# An antibody interface with a putative pterin-4-alpha-carbinolamine dehydratase

The target was a bacterial protein annotated as a putative pterin-4-alpha-carbinolamine dehydratase. Its site combined an exposed beta strand, neighbouring loops and parts of two helices, with hydrophobic side chains lying among charged and polar ones.

Target sequence: MAALLSDIEIQRMLGKISGWSRKGDTITKTFQFKDFLSAIDFVGGVSGVAEKANHHPDIDIRYNKVTFTLSTHSESGITQKDLDMAAQIDHVLETQPPV

The binder was an antibody Fv, made of heavy and light variable domains.

Starting design: VH: EVQLVESGGGLVQPGGSLRLSCAASGFILGSHEMNWVRQAPGKGLEWVGEIRQLLGIITTHYAESVKGRFTISRDDSKNSLYLQMNSLKTEDTAVYYCARLWGVIPIEDNTPLGELPWGQGTTVTVSS VL: DIVMTQTPLSLSVTPGQPASISCKSSQSLVNEGGDNLLNWVLQKPGQSPQRLIYEASNRDSGVPDRFSGSGSGTDFTLKISRVEAEDVGVYYCMQDLDLTTFGQGTKLEIK

Here is the predicted structure of the unmutated complex.
């Protein structure tokens, strides 16, 4: 049960996390890695977190750069699930031990 | 606070062996590329080797000067990194550091995720 | 191995004056993503090394803006616009494109 966040709520929540920017009904962030294999490994860690939360980002991989885009399609906008997933992505190396 | 602490340095004869330890706190050591770097007395920094784990595969790489003699390993249960040094030579005399040299960079922040700590170093002296 | 060559190997600078250190690599440090994988590291007397600049020109957090990095490909420069007493130490360029290699170091002293 996730309700749409107001513009003010989104702005406040984005102030609590670093580097995520709003683009319409989405929030997005790009990460740079040393090489392609590191980028894929990071995506693997995020996939585990996303599957456990049953909430999945759009993922765009360009060599060593990965862009995550979050929204709640069923609500046609941004919910707390998106902000929670954004925070989890930021901390995946701290919370997901190596395979 | 993230921290790396090296230990195990000492005096050893040429041809001998020594094992260095690096204890990490404040982060999961196995989630990052870890490096050994050494500094001979009055000399510059020299990279010794690295250990990475990506997609479940652990890889190590070594400088040519130590390849075949040194082995990097880690113990995830102790959050510790090791450098096994065999067939030691007088030119291996140095202060040995463990360090994180690279981090994931969020492009919009331009700040690596987490800190890039170096330990205080542990001294190895190889002398006949 | 990628060889890193620094010049000069030592500098003696009057406080408040600029300093410039050159680093040349034996091959391009540009990766497939277009990033220059060149770092600058400072080791102050009695301390462990610390990174100042990554990807040729980006300052790490807490590094004063009097430090600037520039260059691309094989030629890189670290500049200090106004040297202060706390800037003494040994400066290394370090590549991480293919494994890791350091330059020889440049010792900065105050005269």
């Amino acid at each position: 049960m996730a309700a749409l966040l107001s513009d003010i709520e989104i702005q406040r929540m984005l102030g609590k996390i670093s580097g995520w920017s709003r683009k319409g009904d989405t929030i997005t962030k790009t990460f740079q890695f040393k090489d392609f294999l590191s980028a894929i490994d990071f995506v693997g860690g995020v996939s585990g977190v996303a599957e456990k939360a049953n909430h999945h980002p759009d993922i765009d991989i360009r060599y060593n750069k990965v862009t995550f885009t979050l929204s709640t399609h069923s609500e046609s906008g941004i919910t707390q699930k998106d902000l929670d997933m954004a925070a989890q992505i930021d901390h995946v190396l701290e919370t997901q031990p190596p395979v | 606070e993230v921290q790396l602490v090296e230990s195990g340095g000492g005096l050893v004869q040429p041809g001998g062996s020594l094992r260095l330890s690096c204890a990490a706190s404040g982060f999961i050591l196995g989630s990052h590329e870890m490096n050994w770097v050494r500094q001979a007395p009055g000399k510059g920094l020299e990279w010794v080797g690295e250990i990475r784990q990506l997609l479940g595969i652990i890889t190590t790489h070594y400088a040519e000067s130590v390849k075949g003699r040194f082995t990097i390993s880690r113990d995830d249960s102790k959050n510790s990194l090791y450098l096994q040094m065999n067939s030691l030579k007088t030119e291996d005399t140095a202060v040995y550091y463990c360090a994180r040299l690279w981090g994931v960079i969020p492009i919009e922040d331009n700040t690596p995720l987490g800190e890039l700590p170096w330990g205080q170093g542990t001294t190895v002296t190889v002398s006949s | 191995d990628i060889v890193m060559t620094q010049t000069p190997l030592s500098l003696s600078v009057t406080p408040g004056q600029p300093a410039s250190i050159s680093c040349k690599s034996s091959q391009s440090l540009v990766n497939e993503g277009g990033d220059n994988l060149l770092n600058w590291v400072l080791q102050k007397p009695g301390q462990s090394p610390q990174r100042l600049i990554y990807e040729a020109s980006n300052r790490d957090s807490g590094v004063p803006d009097r430090f600037s990095g520039s260059g691309s490909g094989t030629d890189f420069t670290l500049k200090i616009s106004r040297v202060e007493a706390e800037d003494v130490g040994v400066y290394y360029c370090m590549q991480d494109l293919d494994l890791t290699t350091f330059g020889q170091g440049t010792k900065l002293e105050i005269k």

Binder residues carry the prefix H: or L: for the heavy or light chain, and target residues have no prefix. Numbering runs sequentially along each chain and follows no antibody scheme. Each trial was compared with the best design so far, called the reference. All structures and outcomes came from a predictive model, and none was measured in a laboratory.

## The helical face and the polar flank

Trial 1 made H:L55F in CDR-H2, and the design ranked about level with the reference. Like the leucine, the phenylalanine lay against L37, I40 and D41 on a target helix and made a backbone hydrogen bond to D41. The larger ring reached no new partner, and the leucine stayed.

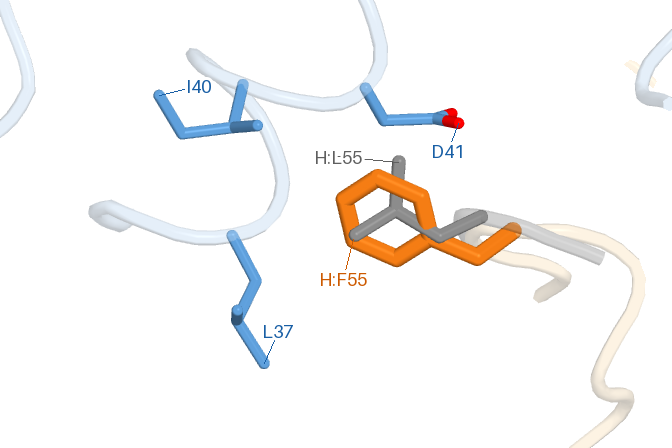
H:L55F beside target L37, I40 and D41, with the old side chain gray, the new one orange and target residues blue. In every panel, a dashed line is a polar contact in that particular model; the text counts only contacts that most of the models share.

Trial 2 combined L:D35E and L:L37S in CDR-L1 and came out ahead in the prediction. The glutamate preserved the aspartate's salt bridge to K65 and hydrogen bond to N64, but rested against Q32 instead of hydrogen bonding to it. Nearby, the backbone of L:G33 gained a hydrogen bond to K65. The longer acid may have let the loop settle more favorably. Neither residue at L:37 made steady target contact, but the mutations were not tested separately, so neither could take sole credit. Both entered the reference.

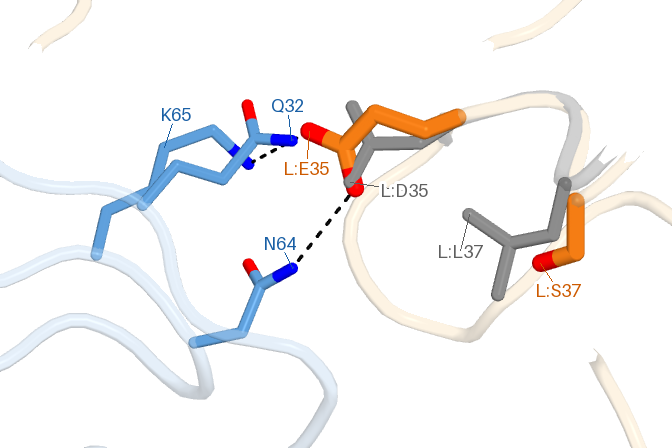
L:D35E and L:L37S, with target Q32, N64 and K65.

## The hydrophobic patch

In trial 3, H:V104L in CDR-H3 was predicted to weaken binding. Leucine still met F31 and F33, but H:P106 and H:L113 both lost contact with F31. The extra carbon probably crowded its neighbours, a risk even in a conservative exchange. Valine was retained.

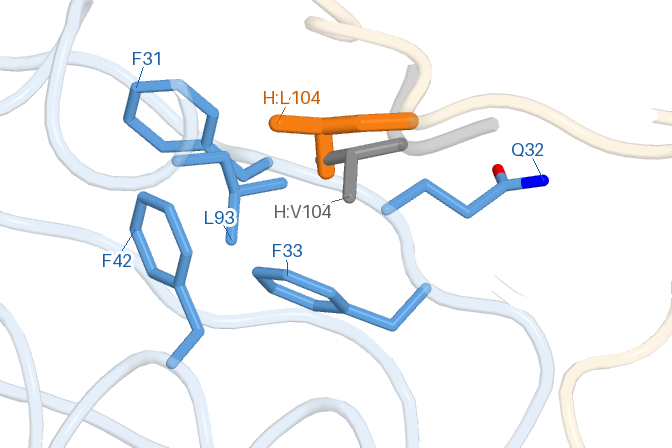
H:V104L among target F31, Q32, F33, F42 and L93.

Trial 4, H:H32L in CDR-H1, scored below the reference. Either side chain touched L93, so the more hydrophobic one added no partner. H:S31 gained a hydrogen bond to D41, while H:L54 parted from L37 and H:P106 from F31. Those packing losses may have outweighed the new bond, and histidine remained.

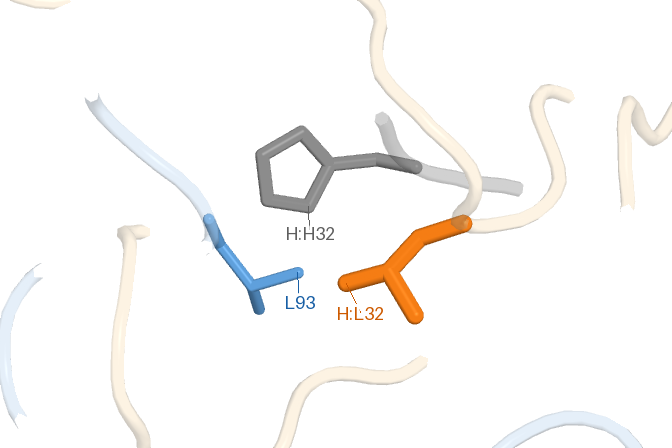
H:H32L next to target L93.

## Around Q32 and K65

Trial 5 introduced L:G33Q, which ranked lower. The glutamine reached Y63, but the glycine's backbone hydrogen bond to K65 disappeared, as did the contact of L:E35 with Q32. Glycine permits backbone shapes that other residues resist, and this loop may have needed one. The mutation was dropped.

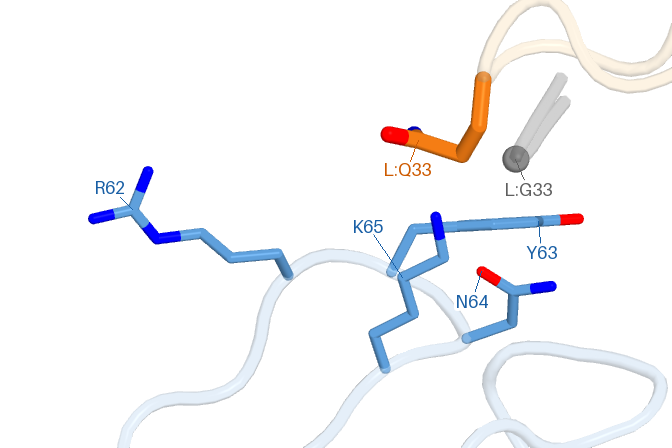
L:G33Q with target R62, Y63, N64 and K65.

Trial 6 paired H:I107Q with L:E35S, giving a design predicted to bind more weakly. The glutamine kept the backbone pairing with T30 and hydrogen bonded to Q32, but gave up the isoleucine's packing against Q32 and K65. The short serine lost the glutamate's contacts, including the K65 salt bridge, and the bond from L:G33 to K65 went too. Either mutation could have been responsible, and neither was kept.

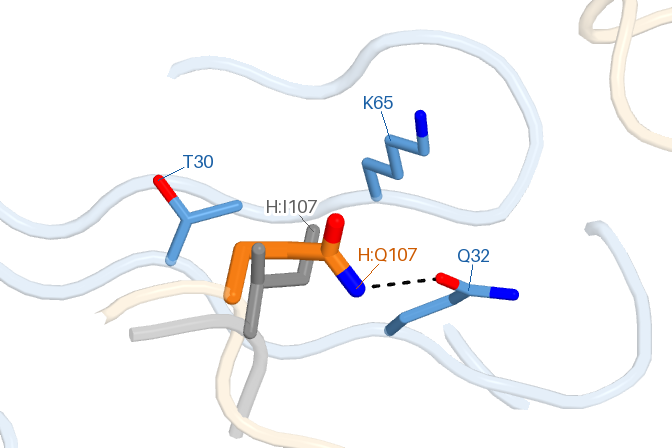
H:I107Q beside target T30, Q32 and K65.

## The C-terminal region and the exposed strand

In trial 7, H:H32K and H:Q53I together came out behind in the prediction. Lysine replaced the histidine's packing against L93 with a hydrogen bond to that residue's backbone, while isoleucine touched P98 as glutamine had. H:V104 and H:L113 gained contact with L93, but H:P106 lost F31. These mixed changes gave no clear cause, and the reference stood.

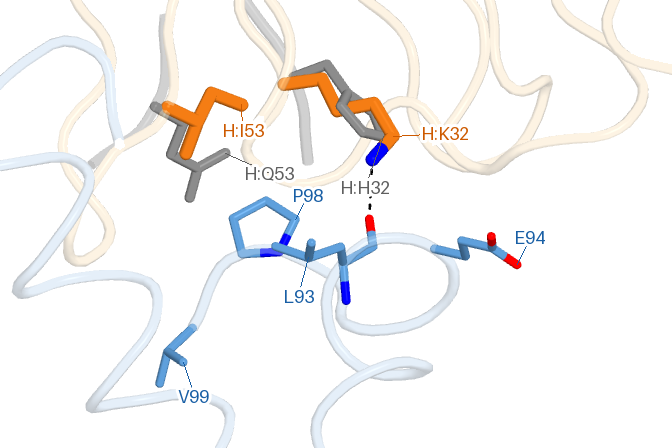
H:Q53I and H:H32K near target L93, E94, P98 and V99.

Trial 8, H:P106V in CDR-H3, was predicted to strengthen binding. Valine met the same residues as proline, K29 and F31. Around it, the gains included H:V104 against L93 and H:I105 against Q32, although H:H32 left L93 and H:I107 left K65. This position lay between H:I105 and H:I107, whose backbones paired with the target strand at Q32 and T30. Valine favors extended strands, whereas proline's ring constrains them, which plausibly explained the result. H:V106 was carried forward.

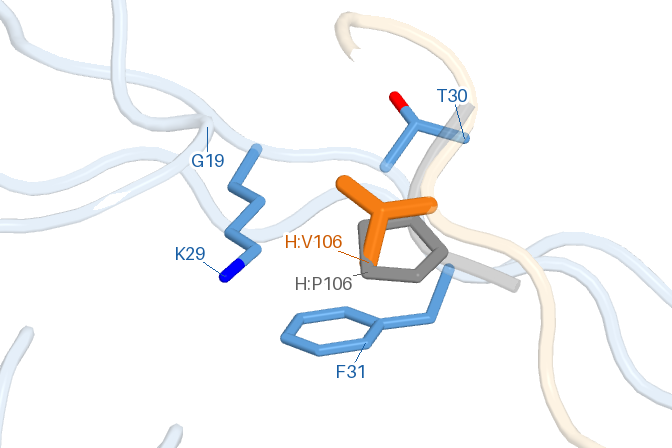
H:P106V with target G19, K29, T30 and F31.

## CDR-H2 and the charged residues

Trial 9 tested H:Q53H and left the ranking essentially unchanged. In this reference the glutamine only grazed D41, and the histidine had no lasting target contact. The position apparently contributed little, and glutamine stayed.

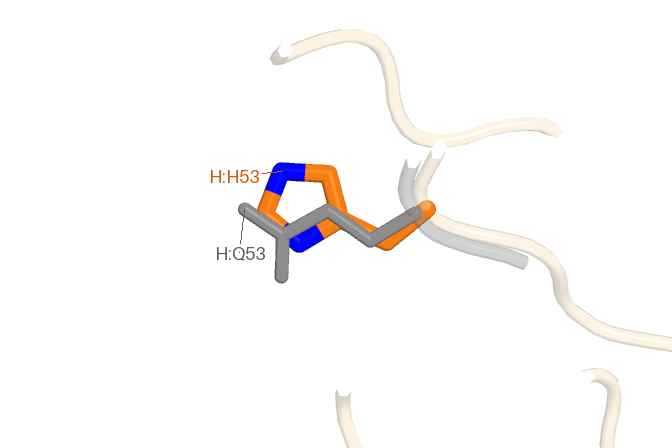
H:Q53H, with no target residue close enough to be drawn.

Trial 10 joined L:E35H to L:D96W in CDR-L3, and the pair scored below the reference. Histidine touched and hydrogen bonded to Q32 and K65, but the salt bridge, the N64 hydrogen bond and the L:G33 backbone bond were lost. Tryptophan leaned against K34, which the aspartate had scarcely reached, and H:R52 now sat close to that like-charged lysine. Removing two acids near target lysines probably worsened the charge balance, though their separate effects were unknown. Both mutations were discarded.

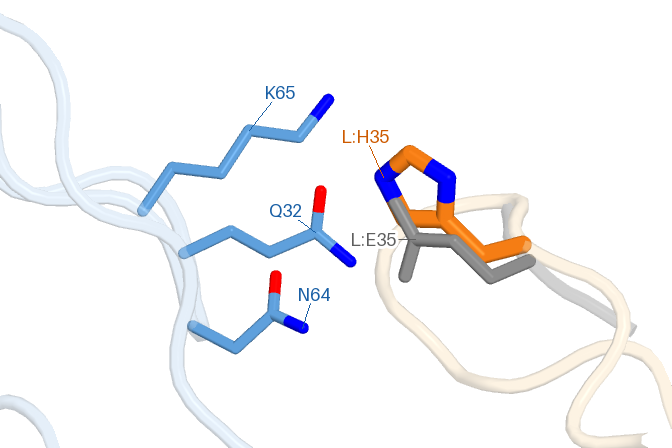
L:E35H beside target Q32, N64 and K65.

With H:R52H, trial 11 ranked lower. Arginine had formed a salt bridge with D35 and a hydrogen bond to S38, whereas histidine merely brushed S38. Shorter and mostly uncharged, it seemed unable to supply either the reach or the charge, so arginine was kept.

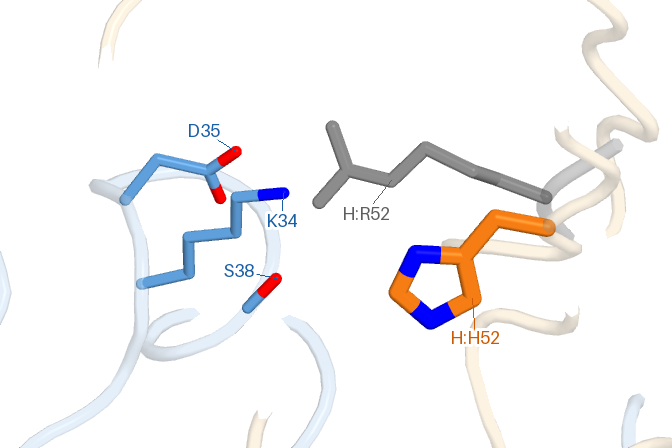
H:R52H with target K34, D35 and S38.

## CDR-H3 and the loop at S18 and G19

Trial 12 made H:T111K, which scored above the reference. Neither threonine nor lysine held a steady contact with the target, and the only addition was H:S31 touching Q96. The contacts did not explain the gain. The lysine became part of the reference.

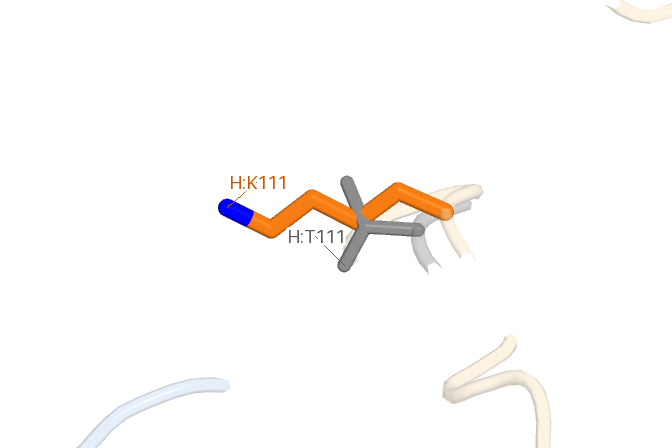
H:T111K, with no target residue near enough to appear.

In trial 13, the design bearing H:D109L was predicted to bind more tightly. The aspartate's hydrogen bond to S18 gave way to leucine lying across S18 and G19, while the H:S31 contact with Q96 lapsed. An exposed hydrogen bond competes with water, and glycine leaves its backbone open to approach, so nonpolar cover may have suited this loop better. The leucine was adopted.

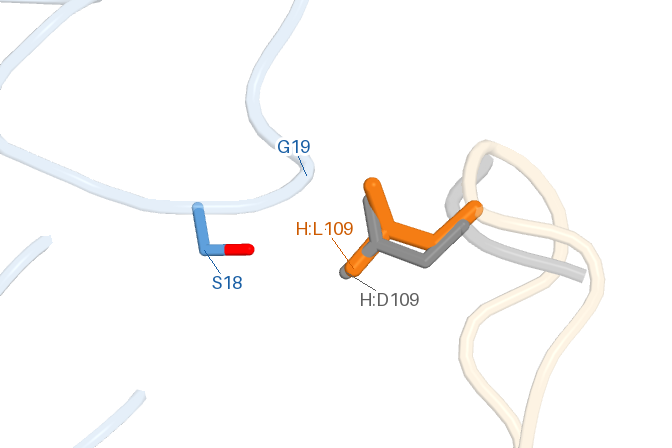
H:D109L against target S18 and G19.

## The rim of the site

Trial 14, L:G33T, came out behind in the prediction. In place of the glycine's backbone bond, threonine touched Y63 and hydrogen bonded to N64 and K65, but L:E35 lost its hold on Q32 and N64. As with glutamine in trial 5, a side chain here seemed to gain contacts at the glutamate's expense. Glycine remained.

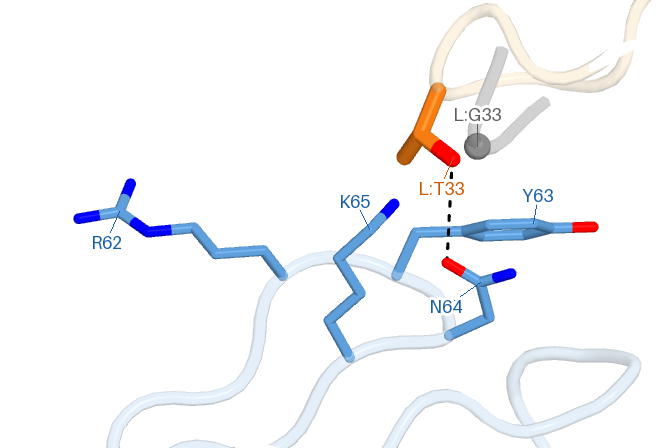
L:G33T near target R62, Y63, N64 and K65.

Trial 15 combined H:I28D in CDR-H1 with H:L109V and ranked far lower. Isoleucine had rested against T95 and Q96, which aspartate hardly reached. Valine, shorter than leucine, lost S18 and only skimmed G19. Loosening two separate patches probably accounted for the large drop, although the share of each could not be told. Neither mutation was retained.

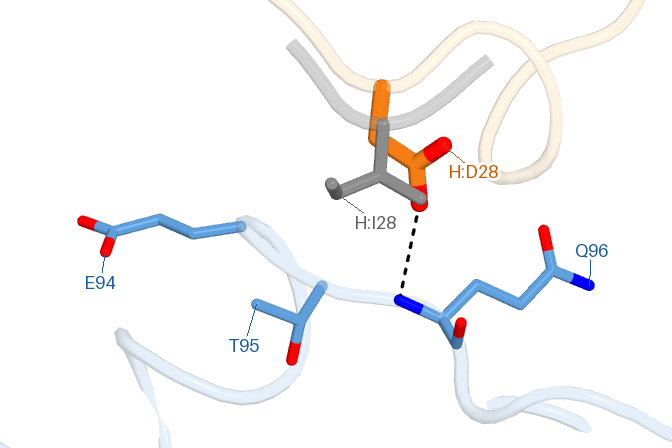
H:I28D beside target E94, T95 and Q96.

In trial 16, H:V106Q was predicted to weaken binding. Glutamine kept the valine's contact with K29 and even added a hydrogen bond to it, so the contacts alone did not explain the loss. Valine's advantage over both proline and glutamine suggested that a compact, strand-favoring residue mattered more than an extra polar bond. The reference was unchanged.

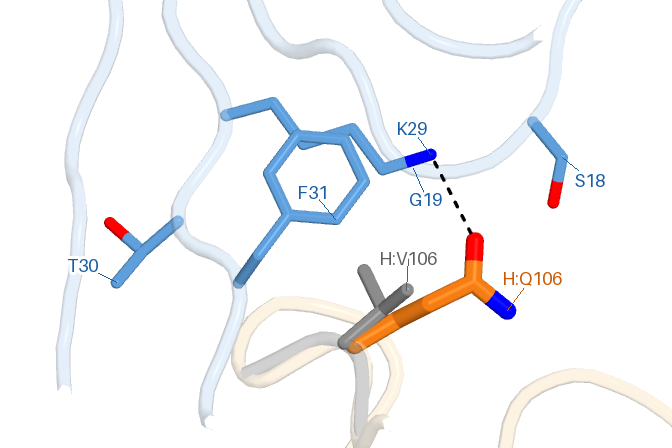
H:V106Q with target S18, G19, K29, T30 and F31.

## The interface as a whole

The best design was the one from trial 13, carrying H:P106V, H:D109L, H:T111K, L:D35E and L:L37S. It ranked far higher than the start, and its interface was predicted with confidence.

Final design: VH: EVQLVESGGGLVQPGGSLRLSCAASGFILGSHEMNWVRQAPGKGLEWVGEIRQLLGIITTHYAESVKGRFTISRDDSKNSLYLQMNSLKTEDTAVYYCARLWGVIVIELNKPLGELPWGQGTTVTVSS VL: DIVMTQTPLSLSVTPGQPASISCKSSQSLVNEGGENSLNWVLQKPGQSPQRLIYEASNRDSGVPDRFSGSGSGTDFTLKISRVEAEDVGVYYCMQDLDLTTFGQGTKLEIK

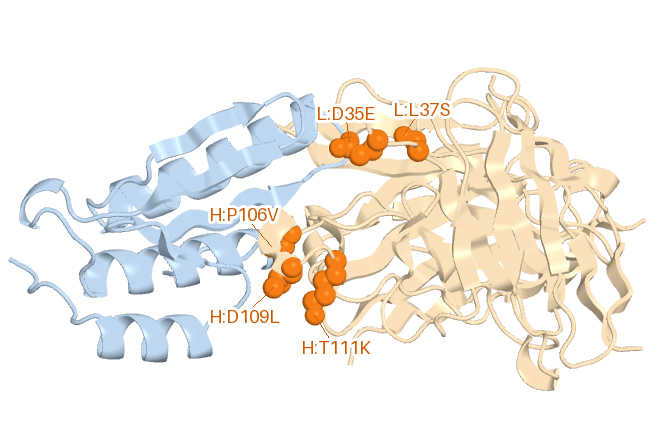
The final complex, with the target pale blue, the binder pale orange and side chains that differ from the start as orange spheres.

The predictions favored a CDR-H3 that paired its backbone with the target strand through H:I105 and H:I107, with valine between them rather than proline or glutamine. Nonpolar side chains had to match their sites in size: valine at H:104 against F31, F33 and L93, and leucine at H:109 over S18 and G19. H:L54 and H:L55 covered the helix around L37 and D41, where phenylalanine at H:55 offered no advantage, and H:I28 met T95 and Q96.

Around this packing, the favored design matched charges, with H:E33 facing K34, H:R52 facing D35 and L:E35 facing K65, the last apparently helped by glycine at L:33. The predictions argued against removing the charge at H:52 or L:35, adding a side chain at L:33, enlarging H:104 or putting leucine at H:32. New hydrogen bonds did not compensate when established packing or salt bridges were lost.